# Nanobody design against a Bacteroidota VOC family protein

Target, a VOC family protein from Bacteroidota: MKSIEVIMIPVKDRQKAKEFYLKLGYHVVIEASDPHGEPWIQMGLPEGEATISLAGFHAVVCETDNIEKEAQEFSAKGIQVGKIDDTPWGRFAWIKDLDGNGVCLHQKNS

Starting nanobody (both chains numbered sequentially): QVQLVESGGGSVQAGGSLRLSCAASGKSGNFMLLGWFRQAPGKEREGVAALDFVSRIKYYADSVKGRFTVSLDNAKNTVYLQMNSLKPEDTALYYCAAAGPEEDEDGYLGLKWYWGQGTQVTVSA

Computed backbone of the complex, before any changes:
Amino acid sequence: MKSIEVIMIPVKDRQKAKEFYLKLGYHVVIEASDPHGEPWIQMGLPEGEATISLAGFHAVVCETDNIEKEAQEFSAKGIQVGKIDDTPWGRFAWIKDLDGNGVCLHQKNS
Amino acid sequence: QVQLVESGGGSVQAGGSLRLSCAASGKSGNFMLLGWFRQAPGKEREGVAALDFVSRIKYYADSVKGRFTVSLDNAKNTVYLQMNSLKPEDTALYYCAAAGPEEDEDGYLGLKWYWGQGTQVTVSA
Repeated sequence: MKSIEVIMIPVKDRQKAKEFYLKLGYHVVIEASDPHGEPWIQMGLPEGEATISLAGFHAVVCETDNIEKEAQEFSAKGIQVGKIDDTPWGRFAWIKDLDGNGVCLHQKNS
Repeated sequence: QVQLVESGGGSVQAGGSLRLSCAASGKSGNFMLLGWFRQAPGKEREGVAALDFVSRIKYYADSVKGRFTVSLDNAKNTVYLQMNSLKPEDTALYYCAAAGPEEDEDGYLGLKWYWGQGTQVTVSA
């Protein structure tokens, strides 16, 4: 793992949480609103590349250069690694820690 | 449930332009990817363009680079696909698609894909 890209923060009310982080100096990177559903909110700071996602659960998304190798290395240590999800635009594999928090390996396309 | 609604398809002559729109809404939307796929008659569905929200990188298929642009309007919660210099081979059913984490029945986290119903683009010679 090279870096943390996104931190998913569990919140009870995503709109109220957004207002709180705006007061801390975060800005909205992505927001999708639906009057009948949960808003899709991702926020960042002016000088950092990592973002937070206002979510229903806690997870961290981490960059990797070689998802197969790292997944194999973690599995050899007894870590349960999910299936590698291949997409045209990147590759993902998920891990749950001992408390059910998510850890995601994310490999960019070149 | 996540809902994706496409619009902006239609017929155009070669060399023309179209702009597709996709409005994303729904519960528990923690999308990591949002973008466009297409399927031409007799061909497999292929990725066209996407926003990767994790890295904040835009991806394009080689066949559309320099002609198509994906963008997001946060104020309208809408993803656009601007298609310029259209060619007959761009004729296809275009789908908006999104992917985000979801737990399966065995307790593993993985990507879950959500699809719109598609909008037809037809480019005549």

All structures and outcomes here come from computation, and none has been measured.

## S55T/I57Q

In the binder's CDR2, Ser55 grazes the target's Glu5, His106 and Lys108, and Ile57 just reaches Lys108. Set against the parent, here the starting design, the S55T/I57Q candidate has about the same predicted binding.

Thr55 rests against Lys108, Gln57 makes no lasting contact, and the binder's Phe31, Asp52 and Tyr59 each lose an interaction. Gains and losses may cancel, and the parent stays.

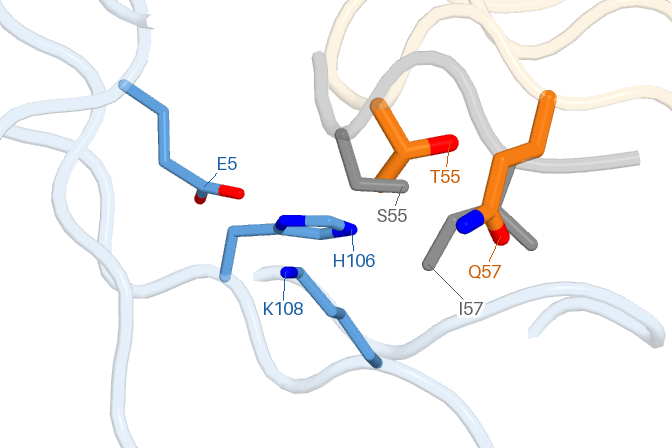
S55T/I57Q near target Glu5, His106 and Lys108, with old side chains gray, new ones orange and target residues blue. In every panel, a dashed line is a polar contact in that particular model; the text follows the consensus of the predictions, so the two can differ.

## L111A

Leu111 in CDR3 lies against the target's Asp85 and Phe92, and its backbone hydrogen-bonds to Asp85. Binding-wise, the L111A candidate is predicted to be impaired.

The model cannot place it reliably. Alanine can still offer the backbone bond, so the likely cost is lost hydrophobic cover over Phe92.

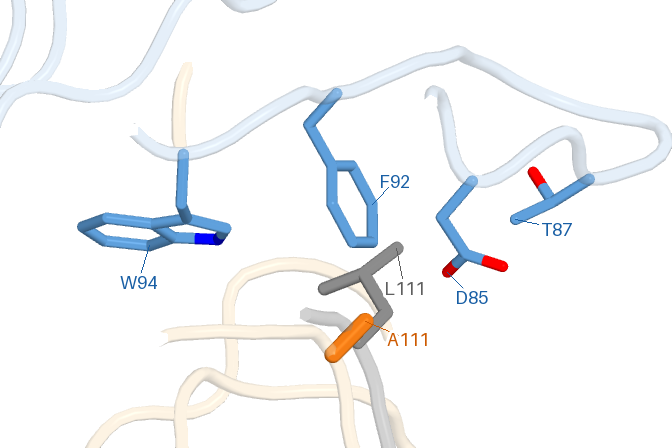
L111A with target Asp85, Thr87, Phe92 and Trp94.

## I57V

This edit shortens CDR2's Ile57, which only brushes the target's Lys108. The I57V candidate should bind about as well as the parent.

Val57 has no persistent contact, and the binder's Tyr59 loses its hydrogen bond to the backbone of target Asn109. Position 57 seems peripheral, and the parent is unchanged.

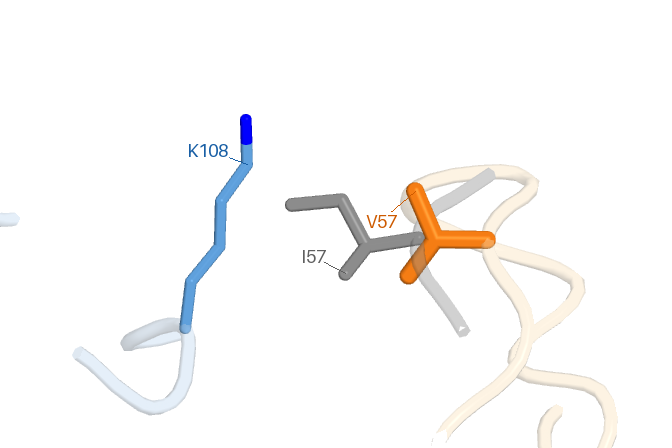
I57V beside target Lys108.

## L33P

Leu33 in CDR1 nestles against the target's Thr87, Trp89 and Phe92. Upon L33P, the complex is predicted to form far less readily.

No dependable binding geometry emerges. Proline has less reach, lacks a backbone NH and restricts the chain, so it may disturb both the packing and the loop's shape.

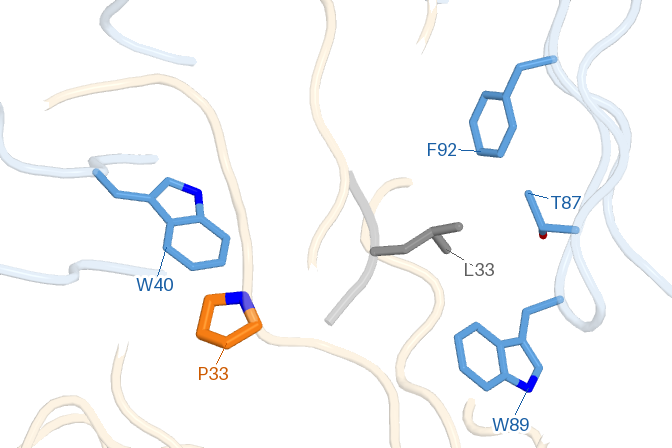
L33P, overlaid on the parent's pose, with target Trp40, Thr87, Trp89 and Phe92.

## N30E/S55H

Asn30 in CDR1 hydrogen-bonds to the target's Arg14 and touches its Ala55, while the binder's Ser55 skims Glu5, His106 and Lys108. The expected effect of N30E/S55H on affinity is detrimental.

The candidate's placement is uncertain. Glutamate could in principle pair with Arg14, but either larger side chain may fit poorly, and their effects cannot be separated.

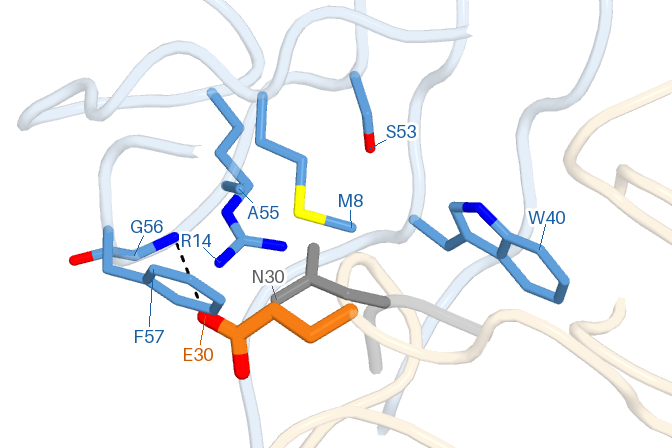
N30E among target residues including Arg14, Trp40, Ala55 and Phe57.

## A50L

Ala50 in CDR2 touches the target's Trp89. The predicted effect of A50L on binding is positive, and this candidate becomes the parent.

Leu50 meets the same tryptophan and probably covers more of its ring. The binder's Leu33 and Phe37 give up their Trp89 contacts, and Asn30 leaves target Ala55, while Asn77 gains one with target Asp34.

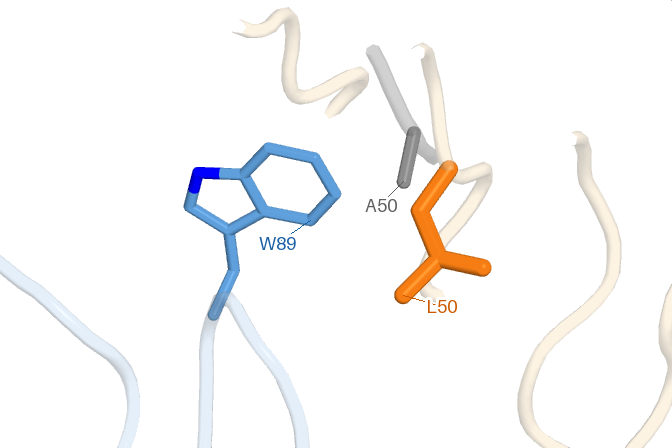
A50L against target Trp89.

## L50D

The newly placed Leu50 leans on the target's Trp89. Compared with the parent, the L50D candidate shows inferior predicted binding.

Asp50 still touches Trp89, but burying a carboxylate against an aromatic ring probably costs hydration with little in return. Other contacts shift, and the binder's Asp52 and Arg56 lose hydrogen bonds. Leucine stays.

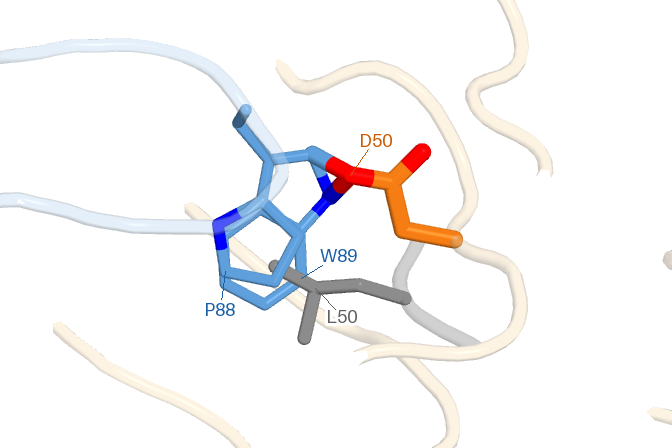
L50D with target Pro88 and Trp89.

## F53I/S55V

In CDR2, Phe53 sits against the target's Ile30 and Trp40 and bonds through its backbone to Gln42. Ser55 now contacts target Lys108. Modelled binding of the F53I/S55V candidate is severely impaired.

It has no trustworthy pose. Both new residues branch at the beta carbon, which may strain the loop, and isoleucine may fit Trp40 poorly. Neither edit can be singled out.

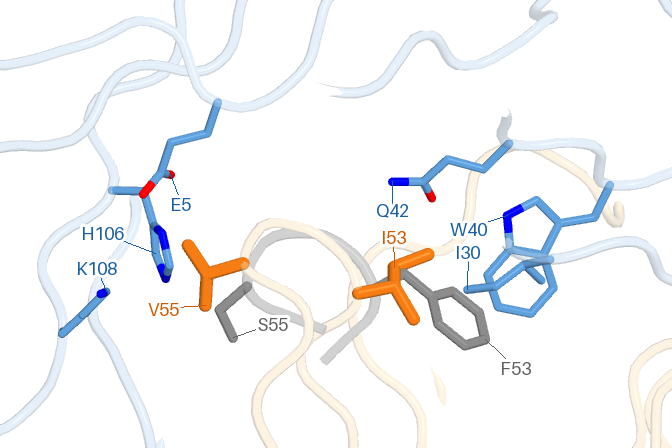
F53I/S55V with target Glu5, Ile30, Trp40, Gln42, His106 and Lys108.

## G107K/L109V

In CDR3, the backbone of Gly107 hydrogen-bonds to the target's Lys96, and Leu109 lies along Trp94 and Lys96. The G107K/L109V candidate should bind far less tightly than the parent.

Its position on the target is unresolved. Lys107 would remove glycine's flexibility and put a positive charge near Lys96, while valine has less reach toward Trp94. Either could be responsible.

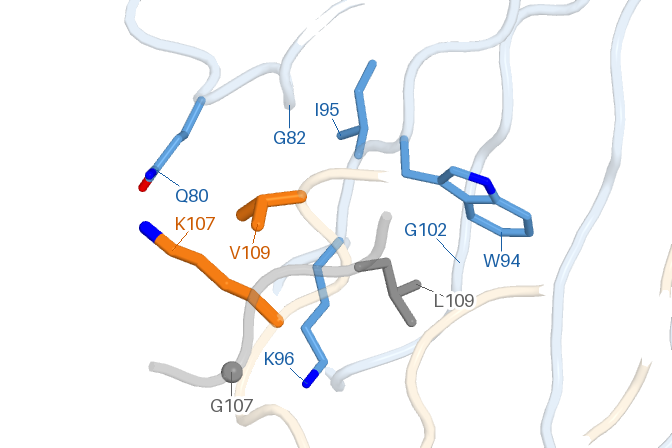
G107K/L109V among target residues including Trp94, Ile95 and Lys96.

## V54Y

Val54 in CDR2 fits among the target's Glu5, Val6, Val61 and His106. With V54Y, the modelled complex forms less readily.

Tyr54 keeps Glu5 and His106 but loses both valines, and the binder's Asp52 and Arg56 lose hydrogen bonds. The ring is probably too large for this recess, and new CDR1 contacts do not compensate.

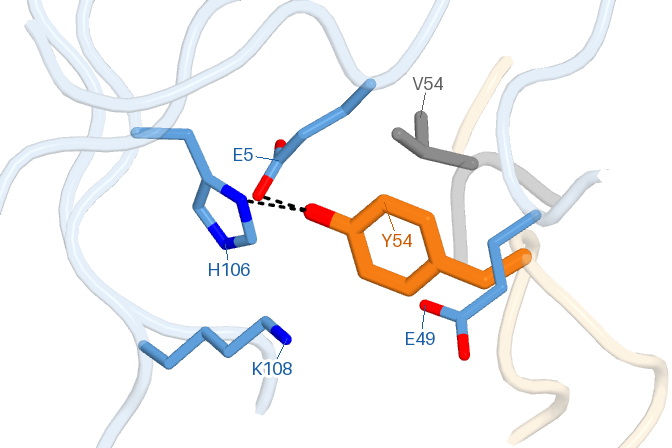
V54Y, with the parent overlaid on the new pose, near target Glu5, Glu49, His106 and Lys108.

## G107S

This edit adds a small side chain to CDR3's Gly107, whose backbone bonds to the target's Lys96. The expected effect on affinity is strongly detrimental.

No convincing pose is found. Since even serine is rejected, the loop probably needs a backbone conformation or close approach that only glycine allows. That could also account for G107K/L109V.

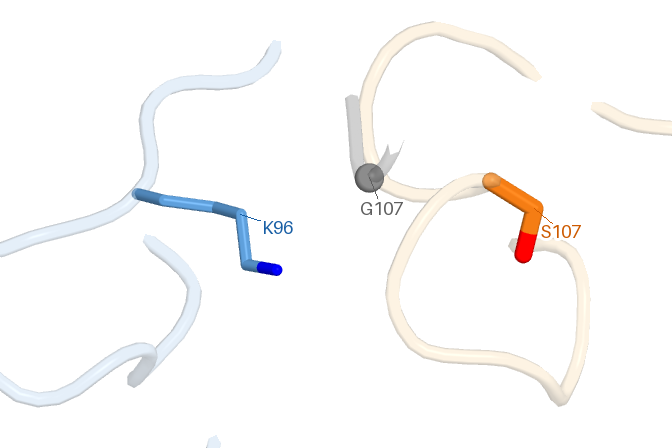
G107S, overlaid on the parent's pose, beside target Lys96.

## Y59F

Tyr59 in CDR2 rests on the target's Trp89, and Y59F removes only its hydroxyl. The predicted effect on binding is sharply negative.

The candidate cannot be positioned with confidence. The hydroxyl bonds to the target's backbone in the starting design, but not steadily in this parent, so the contacts do not explain so large a loss.

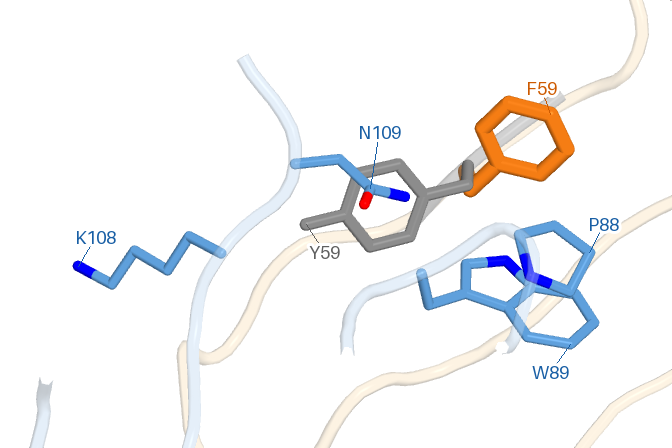
Y59F with target Pro88, Trp89, Lys108 and Asn109.

## Y108N

The binder's Tyr108, in CDR3, touches and hydrogen-bonds to the target's Gln80. Set against the parent, the Y108N candidate has superior predicted binding and replaces it.

Asn108 hardly reaches Gln80, while the binder's Asn30 gains a contact with target Phe57. These contacts do not clearly explain the gain, though a smaller residue may let CDR3 settle more easily.

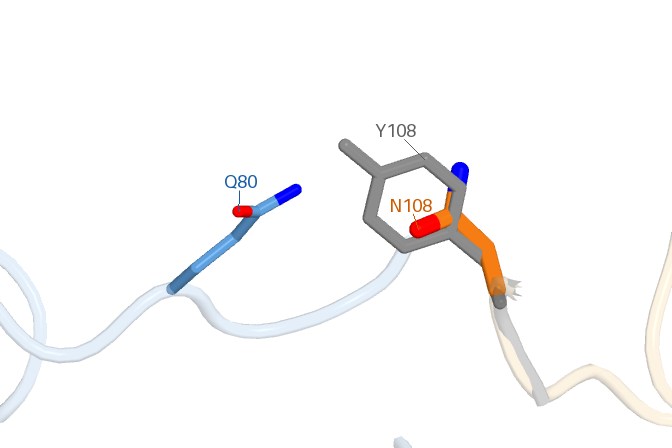
Y108N beside target Gln80.

## M32F/F53R

Met32 in CDR1 contacts the target's Val61, Phe92 and Trp94. Phe53 in CDR2 touches Ile30 and Trp40, with a backbone bond to Gln42. Predicted binding of the M32F/F53R candidate is improved, and both edits carry forward.

Phe32 keeps methionine's partners and adds Met8 and Trp40, suggesting a fuller fit in this hydrophobic pocket. Arg53 retains Gln42 and Trp40, possibly through a cation–π interaction with the latter, and the binder's Arg56 takes over Ile30. In CDR1, Ser28 and Gly29 gain backbone bonds to target Asp34 and Glu38, while Asn30 loses its hold on Gly56 and Phe57. The credit belongs to the pair, as neither edit is tried alone.

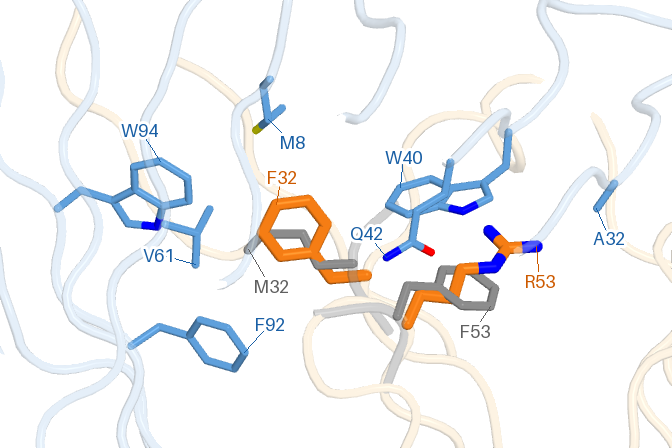
M32F/F53R among target residues including Met8, Trp40, Gln42, Val61, Phe92 and Trp94.

## K58R/L111F

Lys58 in CDR2 has no stable target contact. Leu111 in CDR3 touches the target's Asp85 and Phe92 and bonds to Asp85 through its backbone. The K58R/L111F candidate should bind less tightly than the parent.

Arg58 likewise makes no lasting contact. Phe111 keeps both partners and adds Trp94, but loses the hydrogen bond. The ring may displace the backbone, although an effect of K58R cannot be excluded.

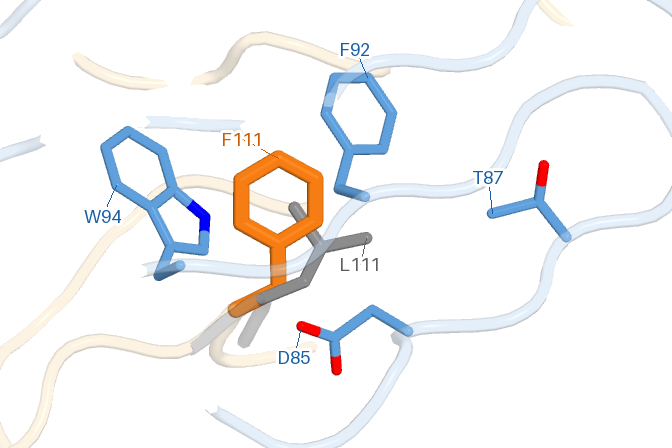
L111F with target Asp85, Thr87, Phe92 and Trp94.

## D52F/N108G

Asp52 in CDR2 hydrogen-bonds to the target's His106, while Asn108 in CDR3 has no consistent partner. Upon D52F/N108G, the complex is predicted to form much less readily.

No reliable arrangement is obtained. Phenylalanine cannot keep the side-chain bond and adds bulk, while glycine may loosen CDR3. Either or both could matter, and the parent stays.

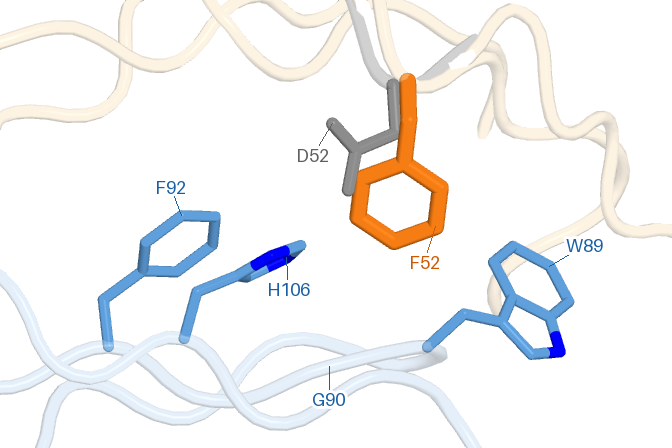
D52F, overlaid on the parent's pose, with target Trp89, Gly90, Phe92 and His106.

## The resulting design

The best design carries M32F/A50L/F53R/Y108N. Its predicted binding is far better than that of the starting nanobody, and the modelled interface is moderately confident.

Final sequence: QVQLVESGGGSVQAGGSLRLSCAASGKSGNFFLLGWFRQAPGKEREGVALLDRVSRIKYYADSVKGRFTVSLDNAKNTVYLQMNSLKPEDTALYYCAAAGPEEDEDGNLGLKWYWGQGTQVTVSA

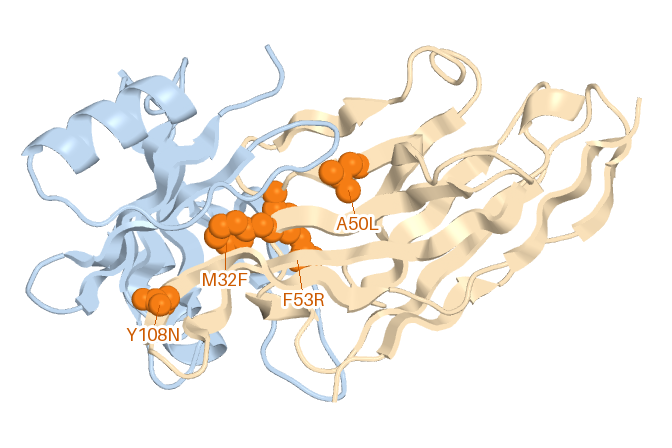
The final complex, with the target pale blue, the binder pale orange and side chains changed from the start as orange spheres.

## What the target wants

The predictions favor well-fitted hydrophobic side chains on the target's aromatic surface. The binder's Phe32 occupies the pocket formed by Met8, Trp40, Val61, Phe92 and Trp94. Leucines at binder positions 33 and 111 cover Phe92, Leu50 and Tyr59 meet Trp89, and Leu109 lies on Trp94. Position 54 suits a compact valine, and Arg53 works against Trp40 in combination with Phe32.

The favored design also holds polar links from binder to target: Asn30 to Arg14, Asp52 to His106, Glu103 and the Gly107 backbone to Lys96, and the Leu111 backbone to Asp85. Position 57 tolerates the changes tried, and 108 does better with asparagine than tyrosine.

The predictions argue against proline at 33, aspartate at 50, tyrosine at 54, alanine at 111, removing the Tyr59 hydroxyl and replacing Gly107. Evidence against Glu30, Phe52, Ile53, His55, Val55, Arg58, Gly108, Val109 and Phe111 is less direct, because each appears only alongside another edit.